# Reading an antibody interface with a LigA-domain protein

The target is an extradiol ring-cleavage dioxygenase LigAB LigA subunit domain-containing protein from Acidobacteriota: MAYRDFETFLRNLSKHPDFRAAFKKNKAKVMKEAGLSATEQALVLSGDKAGIRKYMGEKYAAAQEIQID

The starting binder is an antibody Fv: VH: EVQLVQSGGGLVKPGGSLRLSCAASGIIFLVHPFSWVRQAPGKGLEWVSVIDYDRNAYYADSVKGRFTISRDNSKNTLYLQMNSLRAEDTAVYYCARNRFINHIFVGFDYWGQGTLVTVSS VL: DIQMTQSPSSLSASVGDRVTITCRASQSISSYLNWYQQKPGKAPKLLIYAASRLHSGVPSRFSGSGSETEFTLTISSLHPDDFATYYCQQNDIDTPITFGQGTKVEIK

Folding the sequences together gives this model.
């Protein structure tokens, strides 16, 4: 309710075609409006799955399920 | 030029039902949570409900089981279905965007114009 | 639930006065507190978020301070446009959103 984490954003990209379509249409705007930090935005854009896993710590499985272009 | 334009509302008898709508423009609707906040005449603000993209919804105890928040991301529209209405539900109802910065909720930065709901015999 | 108590419930002030409104939480909410201004017949406007951060477009005469359980909104020099009702609002992670009962600032 009062907090939305990076894992939730990655899960929405992984699970929901309309979310992915909006992201692909305007990646920067979607990430900014979803409240991601600059570091998180750079990780998503780079497609660095290992970097995302390190940033997420023990949540690497969720990061592997997303399609990051 | 973000706009939240509300519709619905009116006079209804106790036990009745009413559906409120809130249409958004100027934002990427589907990435944001949205809330309903109400204000009884002459009283303060009361949060009612919130819905996120994944349609996870949360409710204030005073409305649980009677109100249903929903969204249609294809129409950029938020809804509140109000059933089993009581006199104490009489209020102006606002829709509002939940703003997030670095994952923290930082307040309601855009509001609809408000819609009066009156529940009276 | 976290109860938010504002004081005073109302106050009278003149243009140019320094105005301070307090908001107390029934348990610690860190700095997860926002302030709103509302004029009759209008939706609220966000003024301050995260206890002390000024929302975009809000005049610098508004400021917020405090943490944990006690918070203040200050208007350094009251303008005619500032006569309104002010609400605090908490958003601690683990509890439902709640508002204070409001403080009405009236012309003296």
């Amino acid at each position: 309710m009062a907090y939305r984490d990076f894992e939730t954003f990655l899960r929405n990209l992984s699970k929901h075609p309309d979310f992915r379509a909006a992201f692909k249409k305007n990646k920067a705007k979607v990430m900014k409006e979803a409240g991601l930090s600059a570091t998180e935005q750079a990780l998503v854009l780079s497609g660095d799955k290992a970097g995302i896993r390190k940033y997420m710590g023990e949540k690497y499985a969720a990061a592997q399920e997303i399609q990051i272009d | 030029e973000v706009q939240l334009v509300q519709s619905g509302g009116g006079l209804v008898k106790p036990g009745g039902s009413l559906r409120l709508s809130c249409a958004a423009s100027g934002i990427i609707f589907l990435v944001h949570p949205f809330s309903w906040v109400r204000q009884a005449p002459g009283k303060g603000l009361e949060w009612v409900s919130v819905i996120d993209y994944d349609r996870n919804a949360y409710y204030a105890d005073s409305v649980k089981g009677r109100f249903t928040i929903s969204r249609d991301n294809s129409k950029n529209t938020l809804y509140l279905q109000m059933n089993s209405l009581r006199a104490e539900d009489t209020a102006v109802y606002y829709c509002a965007r939940n703003r997030f910065i670095n994952h923290i909720f930082v307040g309601f930065d855009y509001w609809g114009q408000g819609t009066l709901v009156t529940v009276s015999s | 639930d976290i109860q938010m108590t504002q004081s005073p419930s109302s106050l009278s002030a003149s243009v140019g006065d320094r105005v301070t409104i307090t908001c107390r939480a029934s348990q610690s909410i860190s700095s997860y507190l926002n302030w709103y201004q509302q004029k009759p017949g209008k939706a609220p406007k966000l003024l301050i978020y995260a206890a002390s951060r000024l929302h975009s477009g809000v005049p610098s005469r508004f400021s917020g301070s405090g943490s944990e359980t006690e918070f203040t909104l200050t208007i350094s020099s009251l303008h005619p446009d500032d006569f309104a009702t002010y609400y605090c609002q908490q958003n601690d992670i683990d509890t439902p959103i709640t508002f204070g009962q409001g403080t009405k600032v009236e012309i003296k």

The site combines the target's N-terminal loop, Met1 to Asp5, with helices bearing nonpolar Phe19 and Val30 and acidic Asp18, Glu33 and Glu40. The heavy chain makes nearly all the starting contacts. Numbering is sequential along each chain.

All structures here, and all verdicts on binding, come from calculation rather than measurement. Each step mutates the template, meaning the best design so far, and is compared with it.

## The heavy-chain loops

What does heavy-chain Tyr53Met + Phe100Glu do? Predicted affinity decreases. In the template, Tyr53 of CDR-H2 lies against target Asn12, His16 and Phe19 and hydrogen-bonds to Asp18, while Phe100 of CDR-H3 meets target Tyr3 and Arg4. Losing both rings may cost packing, but the mutant cannot be placed reliably.

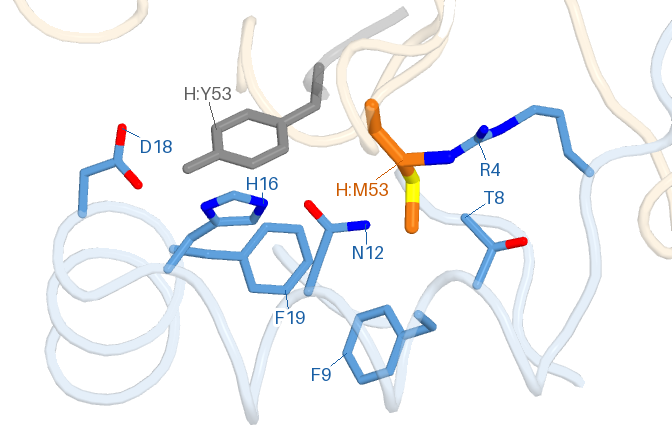
Heavy-chain Tyr53Met, old side chain gray and new orange, with target Asn12, His16, Asp18 and Phe19 in blue. The close-ups each come from a single predicted structure, whose polar contacts are dashed; the text goes by what most predictions agree on, which may be fewer bonds.

How does heavy-chain His32Met + Asn102Tyr with light-chain Thr95Pro fare? The calculation disfavors it. Beforehand, His32 of CDR-H1 hydrogen-bonds to target Glu33, Asn102 of CDR-H3 pairs backbones with target Gly35, and Thr95 of CDR-L3 grazes target Met1. Methionine cannot replace histidine's hydrogen bond, though without a dependable pose the cause stays open.

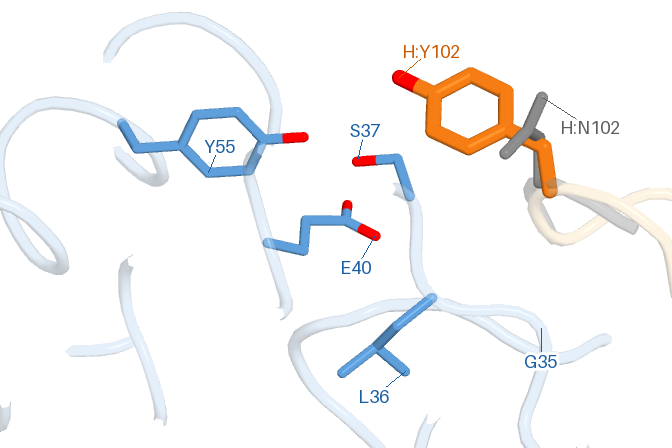
Heavy-chain Asn102Tyr beside target Gly35, Leu36 and Glu40.

What follows from heavy-chain Asp52Lys + Tyr58His + Phe100Ser? It is predicted to weaken binding. In CDR-H2, Asp52 forms a salt bridge with target Arg4 and Tyr58 rests on target Met1. Lysine might repel that arginine just as serine removes the neighboring Phe100 ring, but the new arrangement is uncertain.

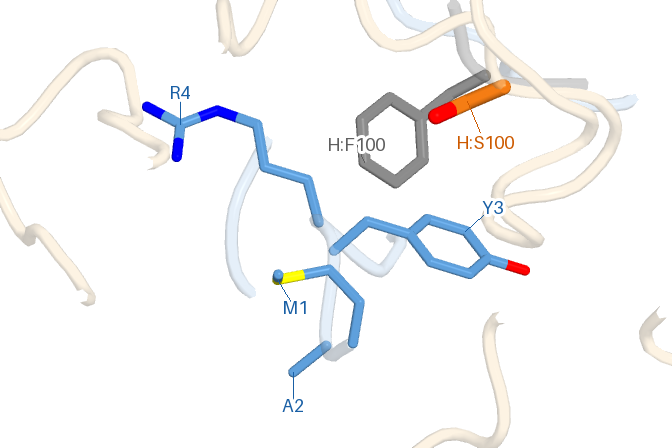
Heavy-chain Phe100Ser near target Tyr3 and Arg4.

What happens with heavy-chain Leu30Ile + Pro33Asn + Tyr53Trp? Predicted affinity increases, and this becomes the template. Trp53 gives up tyrosine's hydrogen bond and settles against target Arg4, Thr8, Phe9, Phe19 and Ala34. In CDR-H1, Ile30 keeps target Phe19 and trades Ala22 for Asp18, while Asn33 stays on target Arg4. Heavy-chain Asp52 loses its salt bridge as Asp54 gains one to target Arg11. The larger ring plausibly suits this partly nonpolar patch, although no mutation is isolated.

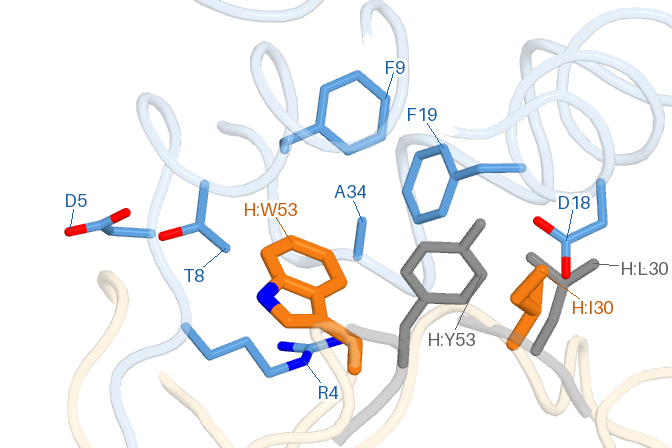
Heavy-chain Tyr53Trp + Leu30Ile among target Thr8, Phe9, Asp18, Phe19 and Ala34.

How is heavy-chain Ile30Val + His32Tyr + Arg55Thr judged? It is strongly disfavored by the calculation. Val30 keeps target Phe19 but loses Asp18, and Tyr32 preserves the hydrogen bond to target Glu33. In CDR-H2, Thr55 forfeits arginine's salt bridge to target Asp18. Poorer engagement of that acid may contribute, despite its new hydrogen bond from heavy-chain Asn73.

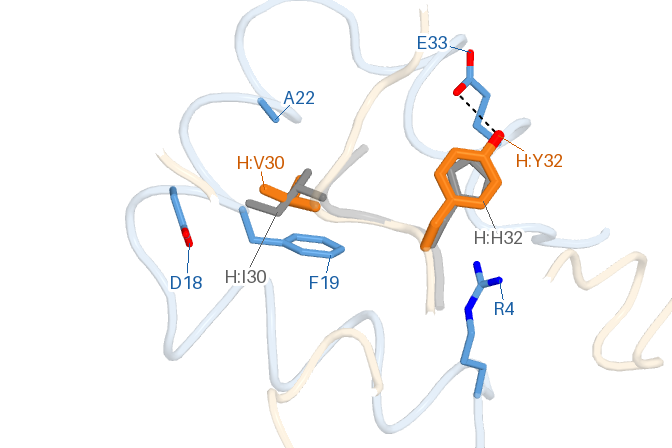
Heavy-chain Ile30Val + His32Tyr with target Asp18, Phe19 and Glu33.

What comes of heavy-chain Ile28Lys + His103Arg with light-chain Tyr32Val? Predicted affinity decreases sharply. Ile28 of CDR-H1 normally covers target Lys29, Val30 and Glu33, and His103 of CDR-H3 hydrogen-bonds to target Glu40, Lys59 and the Arg4 backbone. Tyr32 of CDR-L1 has no lasting contact. Long, charged replacements may fit poorly, but no trustworthy pose emerges.

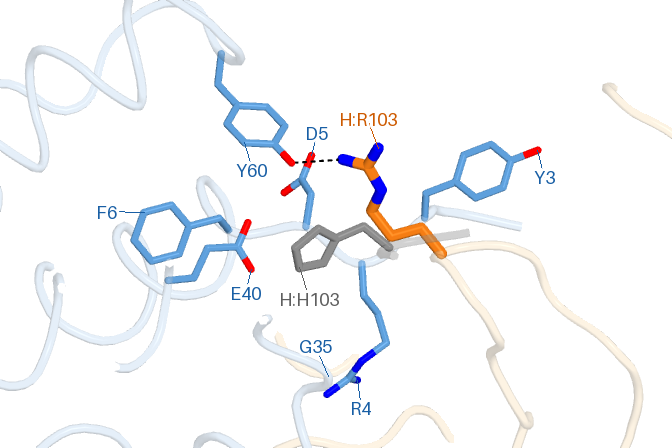
Heavy-chain His103Arg near target Arg4, Asp5 and Glu40.

## CDR-H2 and the edges of the site

What is the effect of heavy-chain Val50Pro with light-chain Ile97Arg? The pair is predicted to weaken binding. Pro50 in CDR-H2 loses valine's contact with target Ala2, which heavy-chain Tyr58 also releases. Position 97 in CDR-L3 only brushes target Met1 either way. Proline may distort the strand that supports the target's N-terminus.

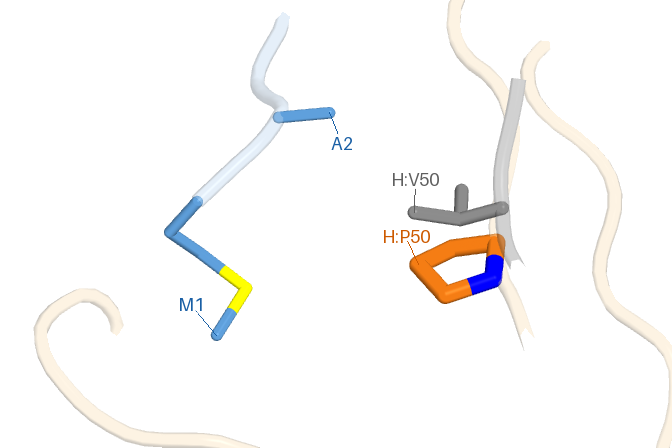
Heavy-chain Val50Pro beside target Met1 and Ala2.

Where does heavy-chain Trp53Tyr + Arg55Ser lead? Predicted affinity falls. Tyr53 hydrogen-bonds to the target's Phe9 backbone but loses tryptophan's packing against Phe9, Phe19 and Ala34. Ser55 drops the salt bridge to target Asp18. Either loss could be responsible.

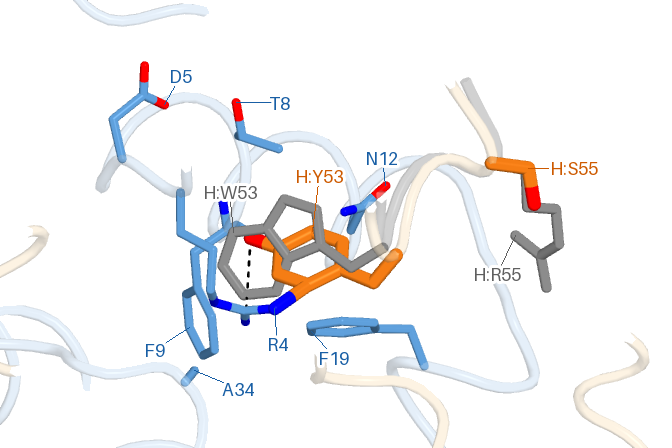
Heavy-chain Trp53Tyr + Arg55Ser with target Thr8, Phe9, Asn12 and Phe19.

What about light-chain Ala50Leu + Arg53Met? Predicted affinity is about the same, so the template stays. These CDR-L2 positions make no persistent target contact before or after, which probably leaves the added nonpolar surface without a partner.

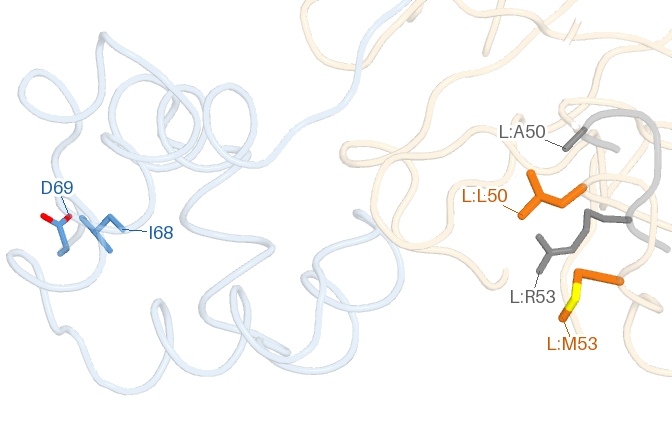
Light-chain Ala50Leu + Arg53Met with target Ile68 and Asp69.

How does heavy-chain Ile28Val with light-chain Tyr32Gln compare? The calculation shows no real preference, and neither mutation is kept. Val28 loses target Val30 but retains Lys29 and the backbone hydrogen bond to Glu33. Light-chain position 32 remains unengaged. A smaller nonpolar residue seems tolerable at heavy-chain position 28.

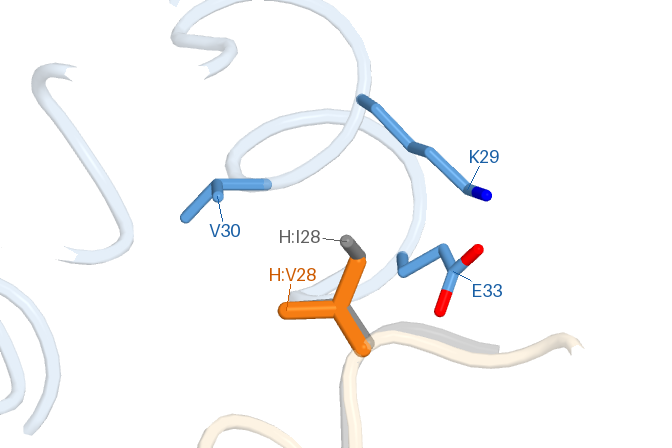
Heavy-chain Ile28Val beside target Lys29, Val30 and Glu33.

What does heavy-chain Trp53Tyr + Asp54Ser + Phe100Tyr bring? The calculation disfavors it. Tyr53 reaches target Asn12 but leaves Phe9 and Ala34. Ser54 exchanges the salt bridge to target Arg11 for a hydrogen bond to Asn12, and Tyr100 adds target Tyr3. Both returns to tyrosine at position 53 fare worse, suggesting that tryptophan's breadth matters.

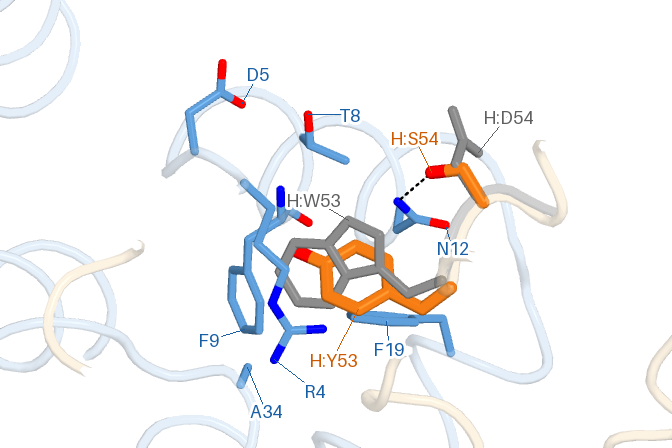
Heavy-chain Trp53Tyr + Asp54Ser with target Phe9, Asn12, Phe19 and Ala34.

What results from heavy-chain Asn102Asp with light-chain Arg53Ile? Predicted binding hardly moves, and the template stands. Neither original residue holds the target steadily, and afterward only Asp102 skims target Gly35. The bridge from heavy-chain Asp54 to target Arg11 disappears, so it may be dispensable, or offset by heavy-chain His103 reaching target Phe6.

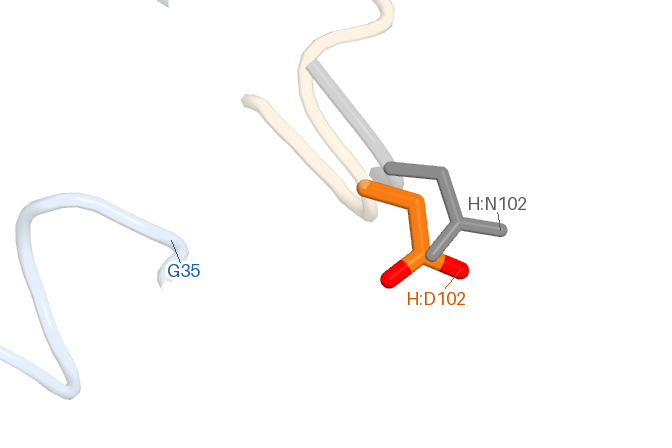
Heavy-chain Asn102Asp beside target Gly35.

How does light-chain Arg53Thr + Asp94Asn turn out? Predicted affinity is essentially unchanged, and the pair is dropped. These CDR-L2 and CDR-L3 positions lack stable target contacts in either form, so their charges seem unimportant. Heavy-chain His103 again gains target Phe6, without evident benefit.

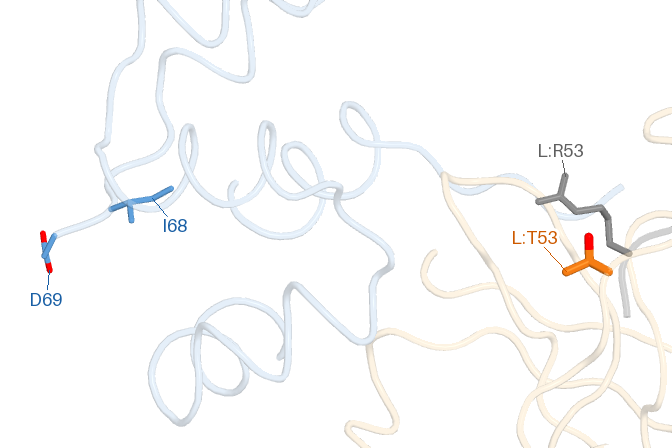
Light-chain Arg53Thr with target Ile68 and Asp69.

## CDR-H1 and the helix around target Val30

What is the verdict on heavy-chain Ile28Tyr + Ile104Pro with light-chain Ile93Thr? It is predicted to weaken binding greatly. Of the original residues, only Ile28 sits firmly on the target. Ile104 in CDR-H3 has no steady partner, and Ile93 in CDR-L3 lightly touches target Met1 and Tyr3. Proline could disturb neighboring heavy-chain His103, but the modelled complex is too uncertain to tell.

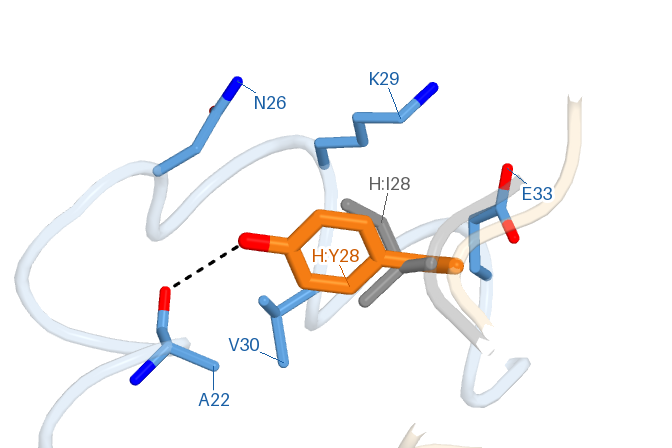
Heavy-chain Ile28Tyr near target Lys29, Val30 and Glu33.

What changes with heavy-chain Ile28Leu + Asp52Ser? Predicted affinity increases greatly, giving a new template. Leu28 releases target Lys29 but keeps Val30 and Glu33. Ser52 nestles against target Ala2, which aspartate only grazed. Heavy-chain Asn33 gains a hydrogen bond to that alanine's backbone, and heavy-chain His32 switches from target Glu33 to Arg4. A small, neutral residue may let the target's N-terminus seat better, though leucine could share the credit.

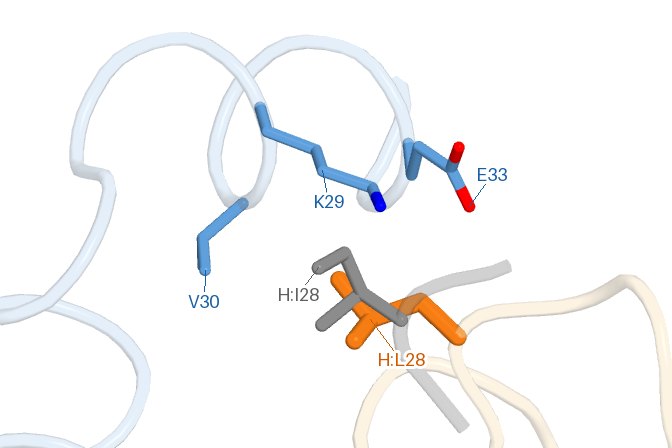
Heavy-chain Ile28Leu with target Lys29, Val30 and Glu33.

How does heavy-chain Leu28Phe + Tyr58Ile perform? It is favored by the calculation and becomes the template. Phe28 spans target Lys29, Val30 and Glu33, without the earlier backbone hydrogen bond, while Ile58 keeps tyrosine's contacts with target Met1 and Ala2. Heavy-chain Trp53 and Arg55 gain hydrogen bonds to target Asn12 and His16, respectively. Broader helix coverage or a better-seated CDR-H2 could explain the gain.

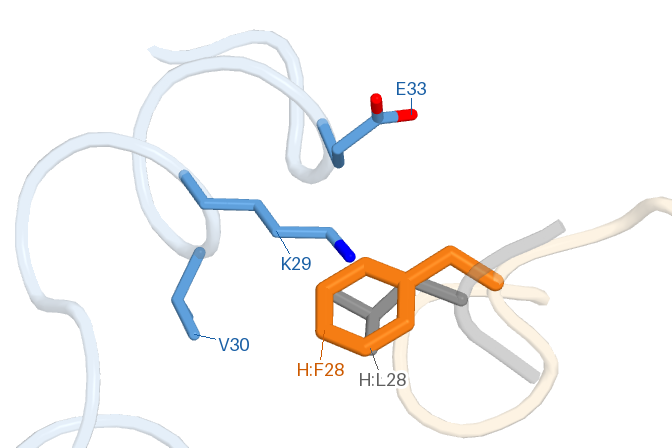
Heavy-chain Leu28Phe beside target Lys29, Val30 and Glu33.

What does heavy-chain Phe28Tyr + Val31Ile + Val50Pro yield? The calculation strongly disfavors it. In the template, Phe28 covers the helix, Val31 of CDR-H1 touches target Glu33 and bonds through its backbone to Arg4, and Val50 supports target Ala2. No reliable pose results. Tyr28 and Pro50 each recur from unfavorable steps, making both suspect, though neither is tested alone.

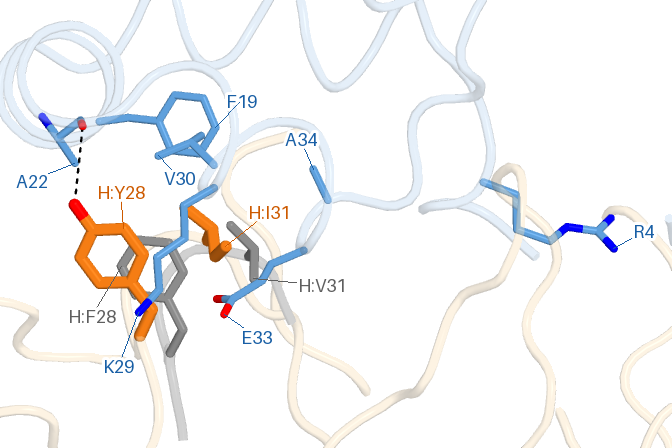
Heavy-chain Val31Ile + Phe28Tyr among target Arg4, Phe19, Val30 and Glu33.

## What the target wants

The best design, strongly favored over the start and confidently modelled, carries heavy-chain Ile28Phe + Leu30Ile + Pro33Asn + Asp52Ser + Tyr53Trp + Tyr58Ile: VH: EVQLVQSGGGLVKPGGSLRLSCAASGIFFIVHNFSWVRQAPGKGLEWVSVISWDRNAIYADSVKGRFTISRDNSKNTLYLQMNSLRAEDTAVYYCARNRFINHIFVGFDYWGQGTLVTVSS VL: DIQMTQSPSSLSASVGDRVTITCRASQSISSYLNWYQQKPGKAPKLLIYAASRLHSGVPSRFSGSGSETEFTLTISSLHPDDFATYYCQQNDIDTPITFGQGTKVEIK

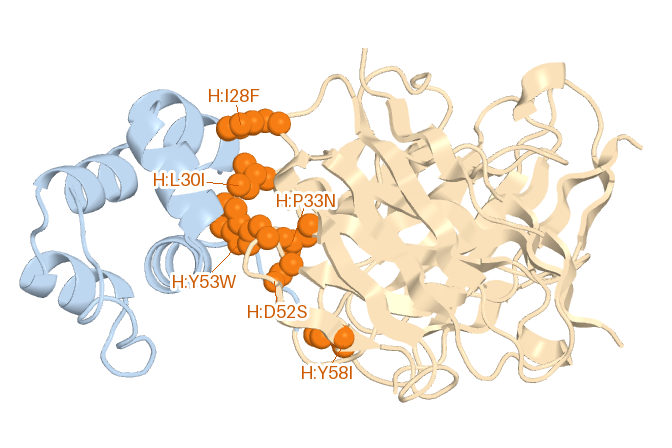
The final complex, with the target pale blue, the binder pale orange and side chains changed from the start as orange spheres.

The predictions favor nonpolar heavy-chain residues on the helices: tryptophan at 53 against target Phe9, Phe19 and Ala34, isoleucine at 30 on target Phe19, and phenylalanine or leucine at 28 over target Val30. At the target's N-terminus, they favor heavy-chain Val50, Ile58 and a small, neutral Ser52, with Asn33 bonding to the target backbone.

Polar heavy-chain contacts complete the interface: Arg55 to target Asp18, His103 to target Glu40 and, perhaps less critically, Asp54 to target Arg11. Heavy-chain Phe100 and the Val31 backbone hold target Arg4.

Heavy-chain choices to avoid, all inferred from combined mutations, are proline at 50 or 104, lysine or tyrosine at 28, lysine at 52, smaller residues at 53 or 55, nonaromatic polar residues at 100, and arginine at 103. The light-chain CDR-L2 mutations tried offer no predicted gain.